Interviewer: A phenylalanine on a helix, with two glutamates nearby, marks this site on a MoaD/ThiS family protein from Thermodesulfobacteriota.

The target sequence is: MKIRTHAPLDKIMGPAKELTFQTPIPLSDLLRFLMEETPELKPYAGFRPGDVQPYGLLVWRGGKLLTLSDVVNPMDELEMIPMVAGG

The starting binder, a nanobody, is: QVQLVESGGGLVQTGDSLRLSCAASGRTSSLVYMGWFRQAPGKERELVAAINLRVGITYYADFAKGRFTISRDNAKNMLYLRMSSLKPEDTAVYYCAARDHPGRAEYAEDYDYWGQGTQVTVSS

Backbone model:
């Protein structure tokens, strides 16, 4: 999996990140993992149980906006865009 | 507590394959990472491979990429390392390790539970 980031996420987790795994996972599990590795992501990638979207982040796959329950695949290329306004 | 027991080491020839196994017992449900480290004589212990047990994301040292595969059987609490295209430089004691807290996977000092190790010797 390749993840491309936009400012200010590029300063927090780097402009690009590569992850290796074999079994597809929910986007919620991916974001939880990223926040565990890099706690500075929590203001962007955080969410509550039952949320459809993280609080401060848009995650795109090939022009489609993903929800927290969407499954991400090992060969996916994702784009992570921070939101300027809360909500 | 967590106990780790490695097996599958031995003497092999250059180009051979081996599969190492690590049996985990005790409070294994709290583990976040498991991994393999190795230590050659006169060298420091180094990461070979690690896996995040929650999401299955894997990490490999550069020397292991393309040759070694880490995997886990969660139902059996087993960790595996399949090593192929073995070289004399791979000769070392291989340790299974585990930790119950999140963070980056590559640092040996962050692992709390260790096996006693299994010797792998690769002859030329």
């Amino acid at each position: 999996m390749k993840i491309r980031t936009h400012a200010p996420l590029d300063k927090i987790m780097g402009p690009a990140k590569e992850l290796t795994f074999q079994t597809p996972i929910p986007l919620s599990d991916l974001l939880r993992f990223l926040m565990e590795e890099t706690p500075e992501l929590k203001p962007y990638a955080g969410f509550r149980p039952g949320d459809v979207q993280p609080y401060g982040l848009l995650v795109w796959r090939g022009g489609k906006l993903l929800t927290l329950s969407d499954v991400v695949n090992p060969m996916d290329e994702l784009e992570m865009i921070p939101m300027v306004a809360g909500g | 507590q967590v106990q780790l027991v490695e097996s599958g080491g031995g003497l092999v020839q250059t180009g051979d394959s081996l599969r190492l196994s690590c049996a985990a017992s005790g409070r294994t449900s709290s583990l976040v990472y498991m991994g393999w480290f190795r230590q050659a004589p006169g060298k420091e212990r180094e990461l070979v491979a690690a896996i995040n047990l929650r999401v299955g994301i894997t990490y490999y040292a550069d020397f292991a990429k393309g040759r070694f595969t880490i995997s886990r059987d969660n139902a059996k609490n087993m960790l595996y390392l399949r090593m192929s295209s073995l070289k004399p430089e791979d000769t070392a004691v291989y340790y299974c390790a585990a930790r119950d807290h999140p963070g980056r996977a590559e640092y040996a000092e962050d692992y709390d539970y260790w096996g006693q190790g299994t010797q792998v010797t690769v002859s030329s």

How do they meet?

Designer: All structures here are computed, and each mutation's effect is inferred from how a prediction rates the interface, not from measurement. Numbering runs sequentially along each chain, without an antibody scheme.

The binder's CDR2 loop sets Asn52, Val55 and Ile57 against that phenylalanine, target Phe33. Binder Thr58 and Tyr59 hydrogen-bond to target Thr20 and Glu37, respectively. Target Glu36 forms a salt bridge with binder Arg54 and touches Pro102 of the binder's CDR3 loop. Each round mutates the template, meaning the best binder so far.

Interviewer: The first round combines Tyr33→His in CDR1, Gly56→Gln in CDR2 and Gly103→Glu in CDR3. What happens?

Designer: The original residues only graze the target: Tyr33 at Phe33 and Glu37, Gly56 at Thr20 through Gln22, and Gly103 at Glu36 and Glu37. Computed binding goes down sharply, and no reliable pose emerges. Replacing glycines may crowd the loops, and the new glutamate may repel the target's, but these effects cannot be separated.

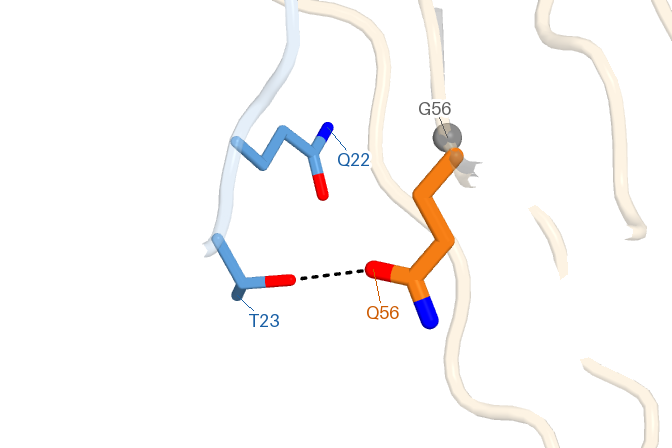
Binder Gly56→Gln near target Gln22 and Thr23, with the old side chain gray, the new one orange and target residues blue. Each close-up shows one of several predicted models, with close polar atoms joined by dashes; the text counts only contacts that most of the models share.

Interviewer: What about Ile57→Phe with Gly103→Ser?

Designer: Ile57 rests against target Leu19, Phe21 and Phe33, while Gly103 skims the target's glutamates. Predicted affinity decreases greatly, and the binder's placement becomes uncertain. A ring may be too bulky for that hydrophobic patch, though serine could also contribute.

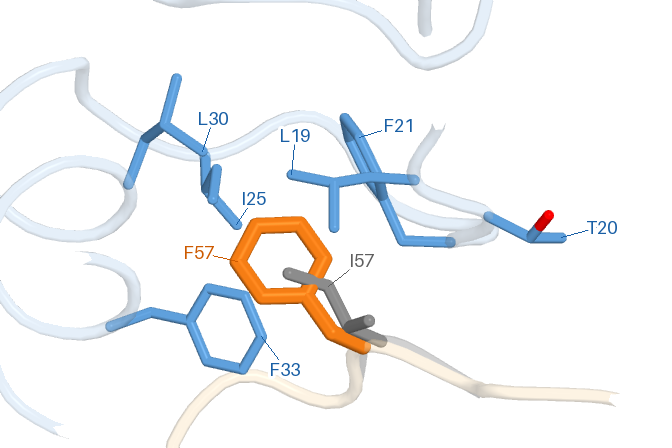
Binder Ile57→Phe among target Leu19, Phe21 and Phe33.

Interviewer: And Ile57→Arg alone?

Designer: It replaces the same hydrophobic contacts and is predicted to weaken binding severely. There is no dependable pose, plausibly because burying a charge among nonpolar side chains is costly.

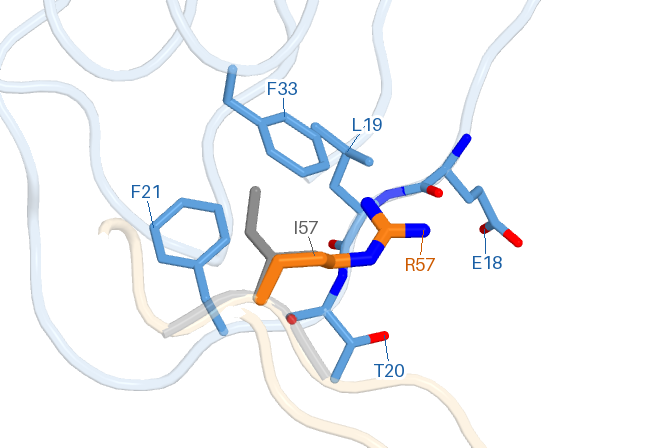
Binder Ile57→Arg, overlaid on the template's pose, near target Leu19, Phe21 and Phe33.

Interviewer: How does Leu31→Pro with Ile57→Ala fare?

Designer: Leu31, in CDR1, has no lasting target contact, whereas Ile57 covers the hydrophobic patch. The pair is far inferior by the score, with no trustworthy arrangement. Alanine probably leaves a gap, although proline might also distort CDR1.

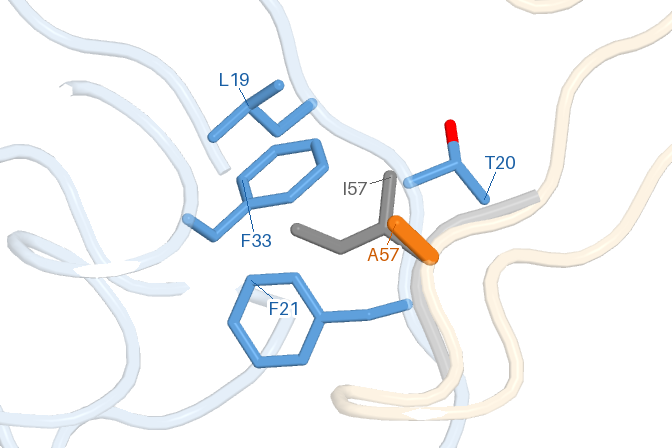
Binder Ile57→Ala beside target Leu19, Phe21 and Phe33.

Interviewer: What does Val55→Arg do?

Designer: Val55 nestles against target Ile25, Asp29 and Phe33. With arginine, computed binding goes down steeply and the pose is unresolved. Pairing with target Asp29 might look attractive, but the space seems to suit a short, nonpolar side chain.

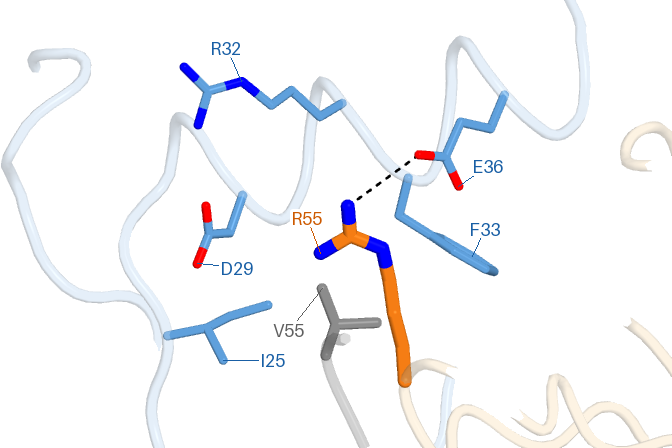
Binder Val55→Arg near target Ile25, Asp29, Arg32 and Phe33.

Interviewer: Next comes Thr58→Met with Tyr107→Lys.

Designer: Thr58 hydrogen-bonds to the backbone of target Thr20 through both its backbone and its side chain. Tyr107, in CDR3, has no stable target partner. Predicted affinity increases, and both mutations enter the template. Met58 keeps the backbone bond and lies along target Thr20, Phe21 and Gln22, while Lys107 stays unengaged. The added packing is the likelier cause, though neither mutation is tested alone.

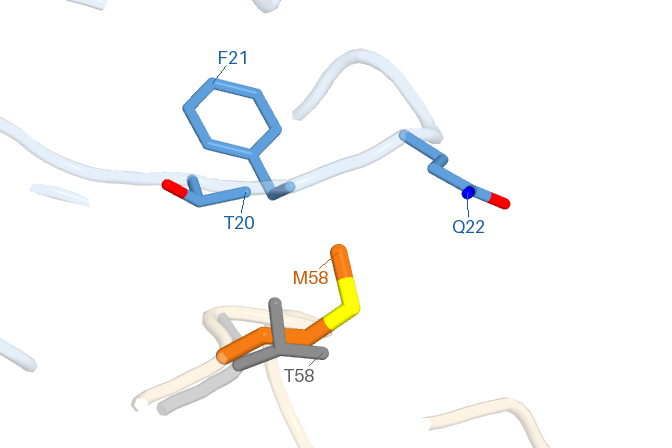
Binder Thr58→Met alongside target Thr20, Phe21 and Gln22.

Interviewer: What follows from Asn52→Leu?

Designer: Asn52 leans on target Phe33. Leucine is far inferior to the new template by the score and yields no convincing pose. Greater hydrophobicity is apparently not enough here; asparagine's size or polar group may help shape CDR2.

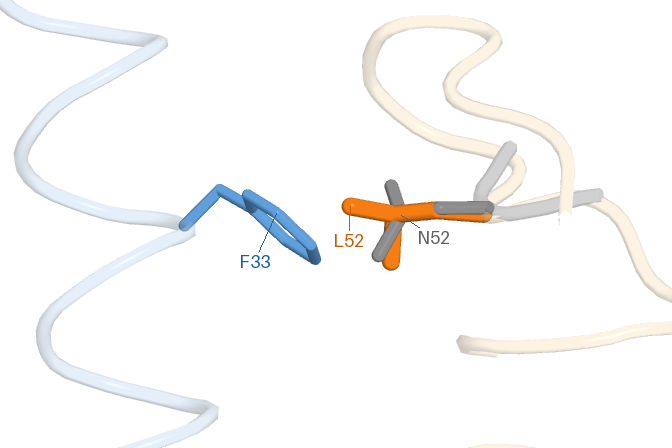
Binder Asn52→Leu next to target Phe33.

Interviewer: And Ile57→Asn?

Designer: Ile57 still touches target Leu19, Phe21 and Phe33. Predicted affinity decreases sharply, and the binder cannot be placed with confidence. Asparagine is not much smaller, but its amide is presumably a poor match for these oily neighbours.

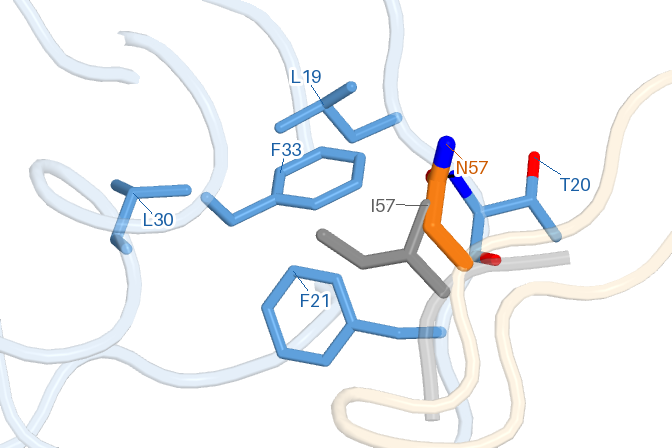
Binder Ile57→Asn amid target Leu19, Phe21 and Phe33.

Interviewer: What about Glu106→Arg, in CDR3?

Designer: Glu106 makes no consistent contact with the target. The mutation is predicted to strengthen binding and joins the template. Arg106 forms a salt bridge with target Glu37, suggesting that a long, positive side chain can reach and complement the acidic part of the helix.

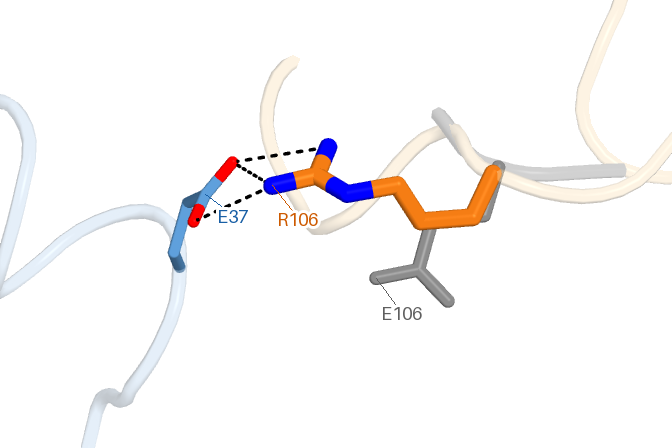
Binder Glu106→Arg with target Glu37.

Interviewer: How do Pro102→Trp and Arg104→Trp do together?

Designer: In CDR3, Pro102 touches target Glu36, and Arg104 lies against target Glu37, near the like charge of target Lys17. Computed binding goes down a long way. Both tryptophans keep the glutamate contacts, and Trp102 also reaches target Arg32, so the contacts alone do not explain it. Losing proline's rigidity or arginine's charge may matter.

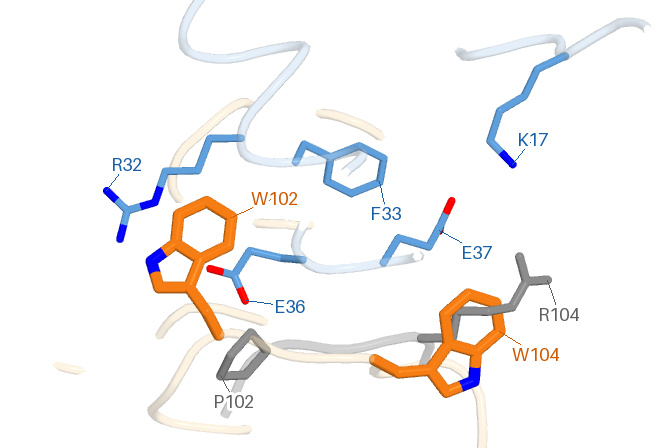
Binder Pro102→Trp and Arg104→Trp near target Lys17, Arg32, Glu36 and Glu37.

Interviewer: What happens with Asn52→Met?

Designer: The template's Asn52 sits against target Phe33, and replacing it is predicted to weaken binding greatly. Methionine still touches that ring, but binder Val55 loses it, and Ile57 loses target Leu19. A hydrogen bond that the template now makes from its Tyr33 to target Glu37 also disappears. Binder Arg54 gains a salt bridge to target Asp29 but approaches the positive target Arg32. The longer side chain seems to push its neighbours out of position.

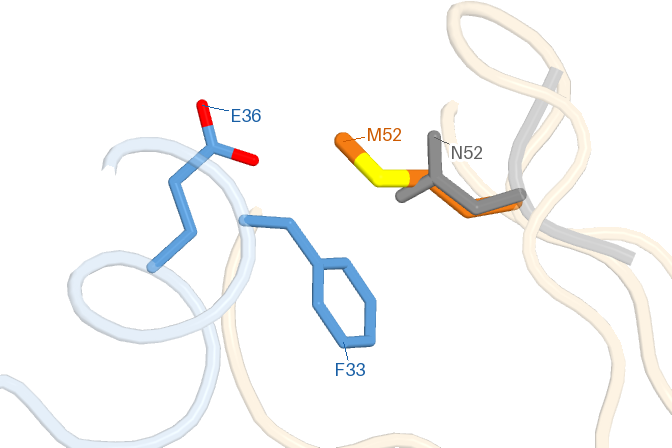
Binder Asn52→Met beside target Phe33 and Glu36.

Interviewer: And Ile57→Leu?

Designer: This swaps the residue on target Leu19, Phe21 and Phe33 for its isomer. The variant is far inferior by the score, without a credible pose. Since size and hydrophobicity hardly change, isoleucine's branching close to the backbone probably matters.

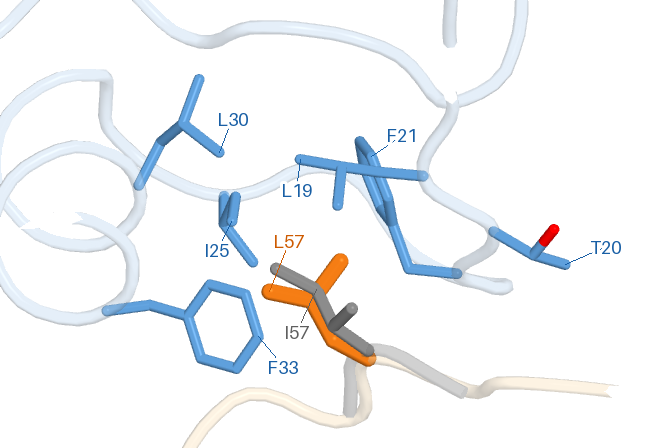
Binder Ile57→Leu among target Leu19, Phe21 and Phe33.

Interviewer: The next round brings Tyr59→His, His101→Tyr and Ala108→Pro.

Designer: Tyr59, in CDR2, no longer holds its starting bond to target Glu37, and neither it nor the two CDR3 residues steadily touches the target. Computed binding goes up, so all three are carried forward. The replacements make no steady contacts either, leaving the gain unexplained. Proline might stiffen CDR3, but no mutation can be singled out.

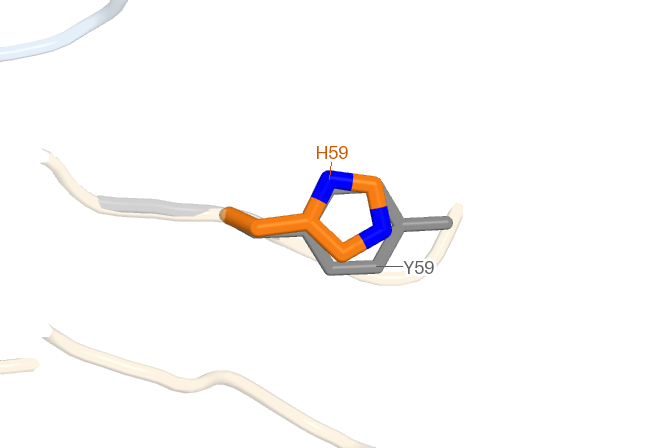
Binder Tyr59→His, with no target residue close enough to draw.

Interviewer: What about Asn52→Gly with Val55→Glu?

Designer: Both original residues meet target Phe33, and Val55 also meets target Ile25 and Asp29. Predicted affinity decreases steeply. Gly52 loses contact, while Glu55 keeps only the ring and sits near the like charge of target Glu36. Binder Tyr33 gains packing against target Phe33, but Arg104 leaves target Glu37. Lost packing and repulsion may both contribute.

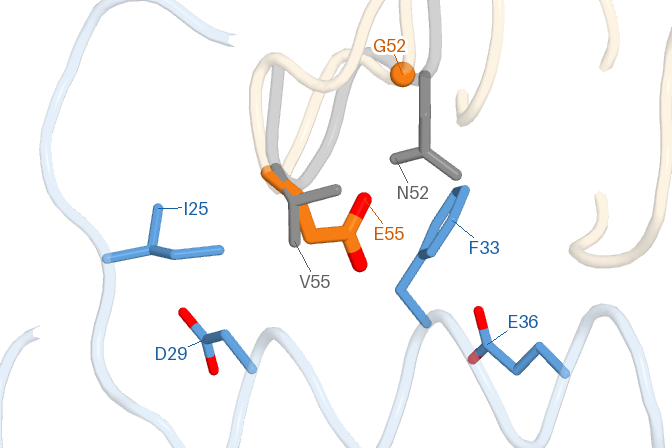
Binder Val55→Glu and Asn52→Gly near target Ile25, Asp29, Phe33 and Glu36.

Interviewer: How about Ile57→Phe, Met58→Ala and Gly103→Phe?

Designer: Ile57 covers the hydrophobic patch, Met58 follows target Thr20 through Gln22, and Gly103 brushes target Glu36 and Glu37. Computed binding goes down heavily, leaving no reliable pose. Two new rings may crowd the interface while alanine removes packing, but their shares are unknown.

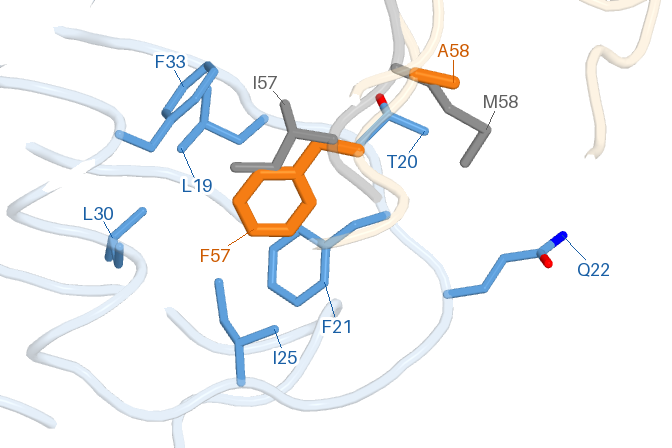
Binder Ile57→Phe and Met58→Ala, overlaid on the template's pose, near target Leu19 through Gln22 and Phe33.

Interviewer: And Asn52→Ile, Val55→Arg and Arg106→Lys?

Designer: Asn52 and Val55 flank target Phe33, and Arg106 pairs with target Glu37. The combination is predicted to weaken binding drastically, and its placement is uncertain. Val55→Arg alone causes a similar drop in an earlier template, so this says little about lysine.

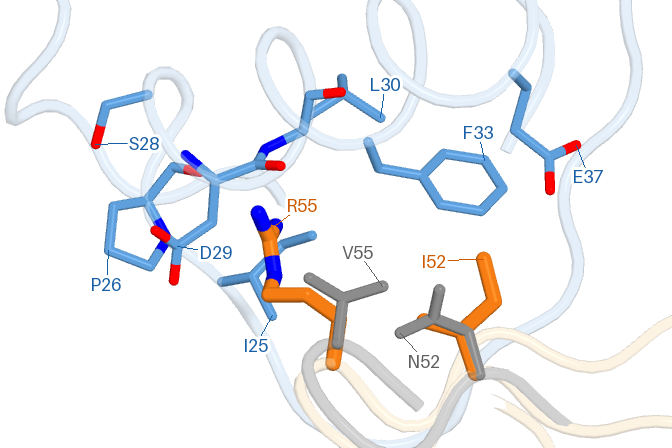
Binder Val55→Arg and Asn52→Ile, overlaid on the template's pose, near target Ile25, Asp29 and Phe33.

Interviewer: Which design is best overall?

Designer: The template carrying Thr58→Met, Tyr59→His, His101→Tyr, Glu106→Arg, Tyr107→Lys and Ala108→Pro. It is far superior to the start by the score, with a confidently predicted interface.

Its sequence is: QVQLVESGGGLVQTGDSLRLSCAASGRTSSLVYMGWFRQAPGKERELVAAINLRVGIMHYADFAKGRFTISRDNAKNMLYLRMSSLKPEDTAVYYCAARDYPGRARKPEDYDYWGQGTQVTVSS

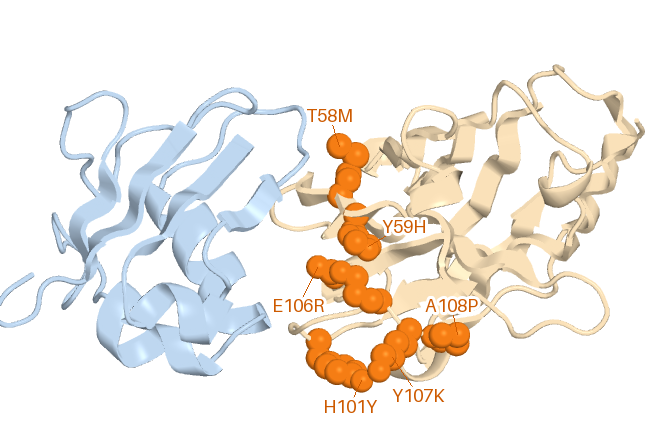
The whole final complex, with the target pale blue, the binder pale orange and side chains that differ from the start as orange spheres.

Interviewer: So what does this target want from a binder?

Designer: The predictions favor a closely fitted CDR2 around target Phe33: compact, polar Asn52, short, nonpolar Val55, and Ile57, whose branched side chain also meets target Leu19 and Phe21. Beside them, binder Met58 combines a backbone bond to target Thr20 with packing along that loop.

On the acidic part of the helix, they favor binder Arg106 pairing with target Glu37. The best design also sets its Tyr33 and Arg104 against that glutamate, and its Pro102 against target Glu36.

They disfavor larger hydrophobic residues at binder position 52, charge at 55, tryptophans at 102 and 104 together, and every replacement tried at 57, even leucine.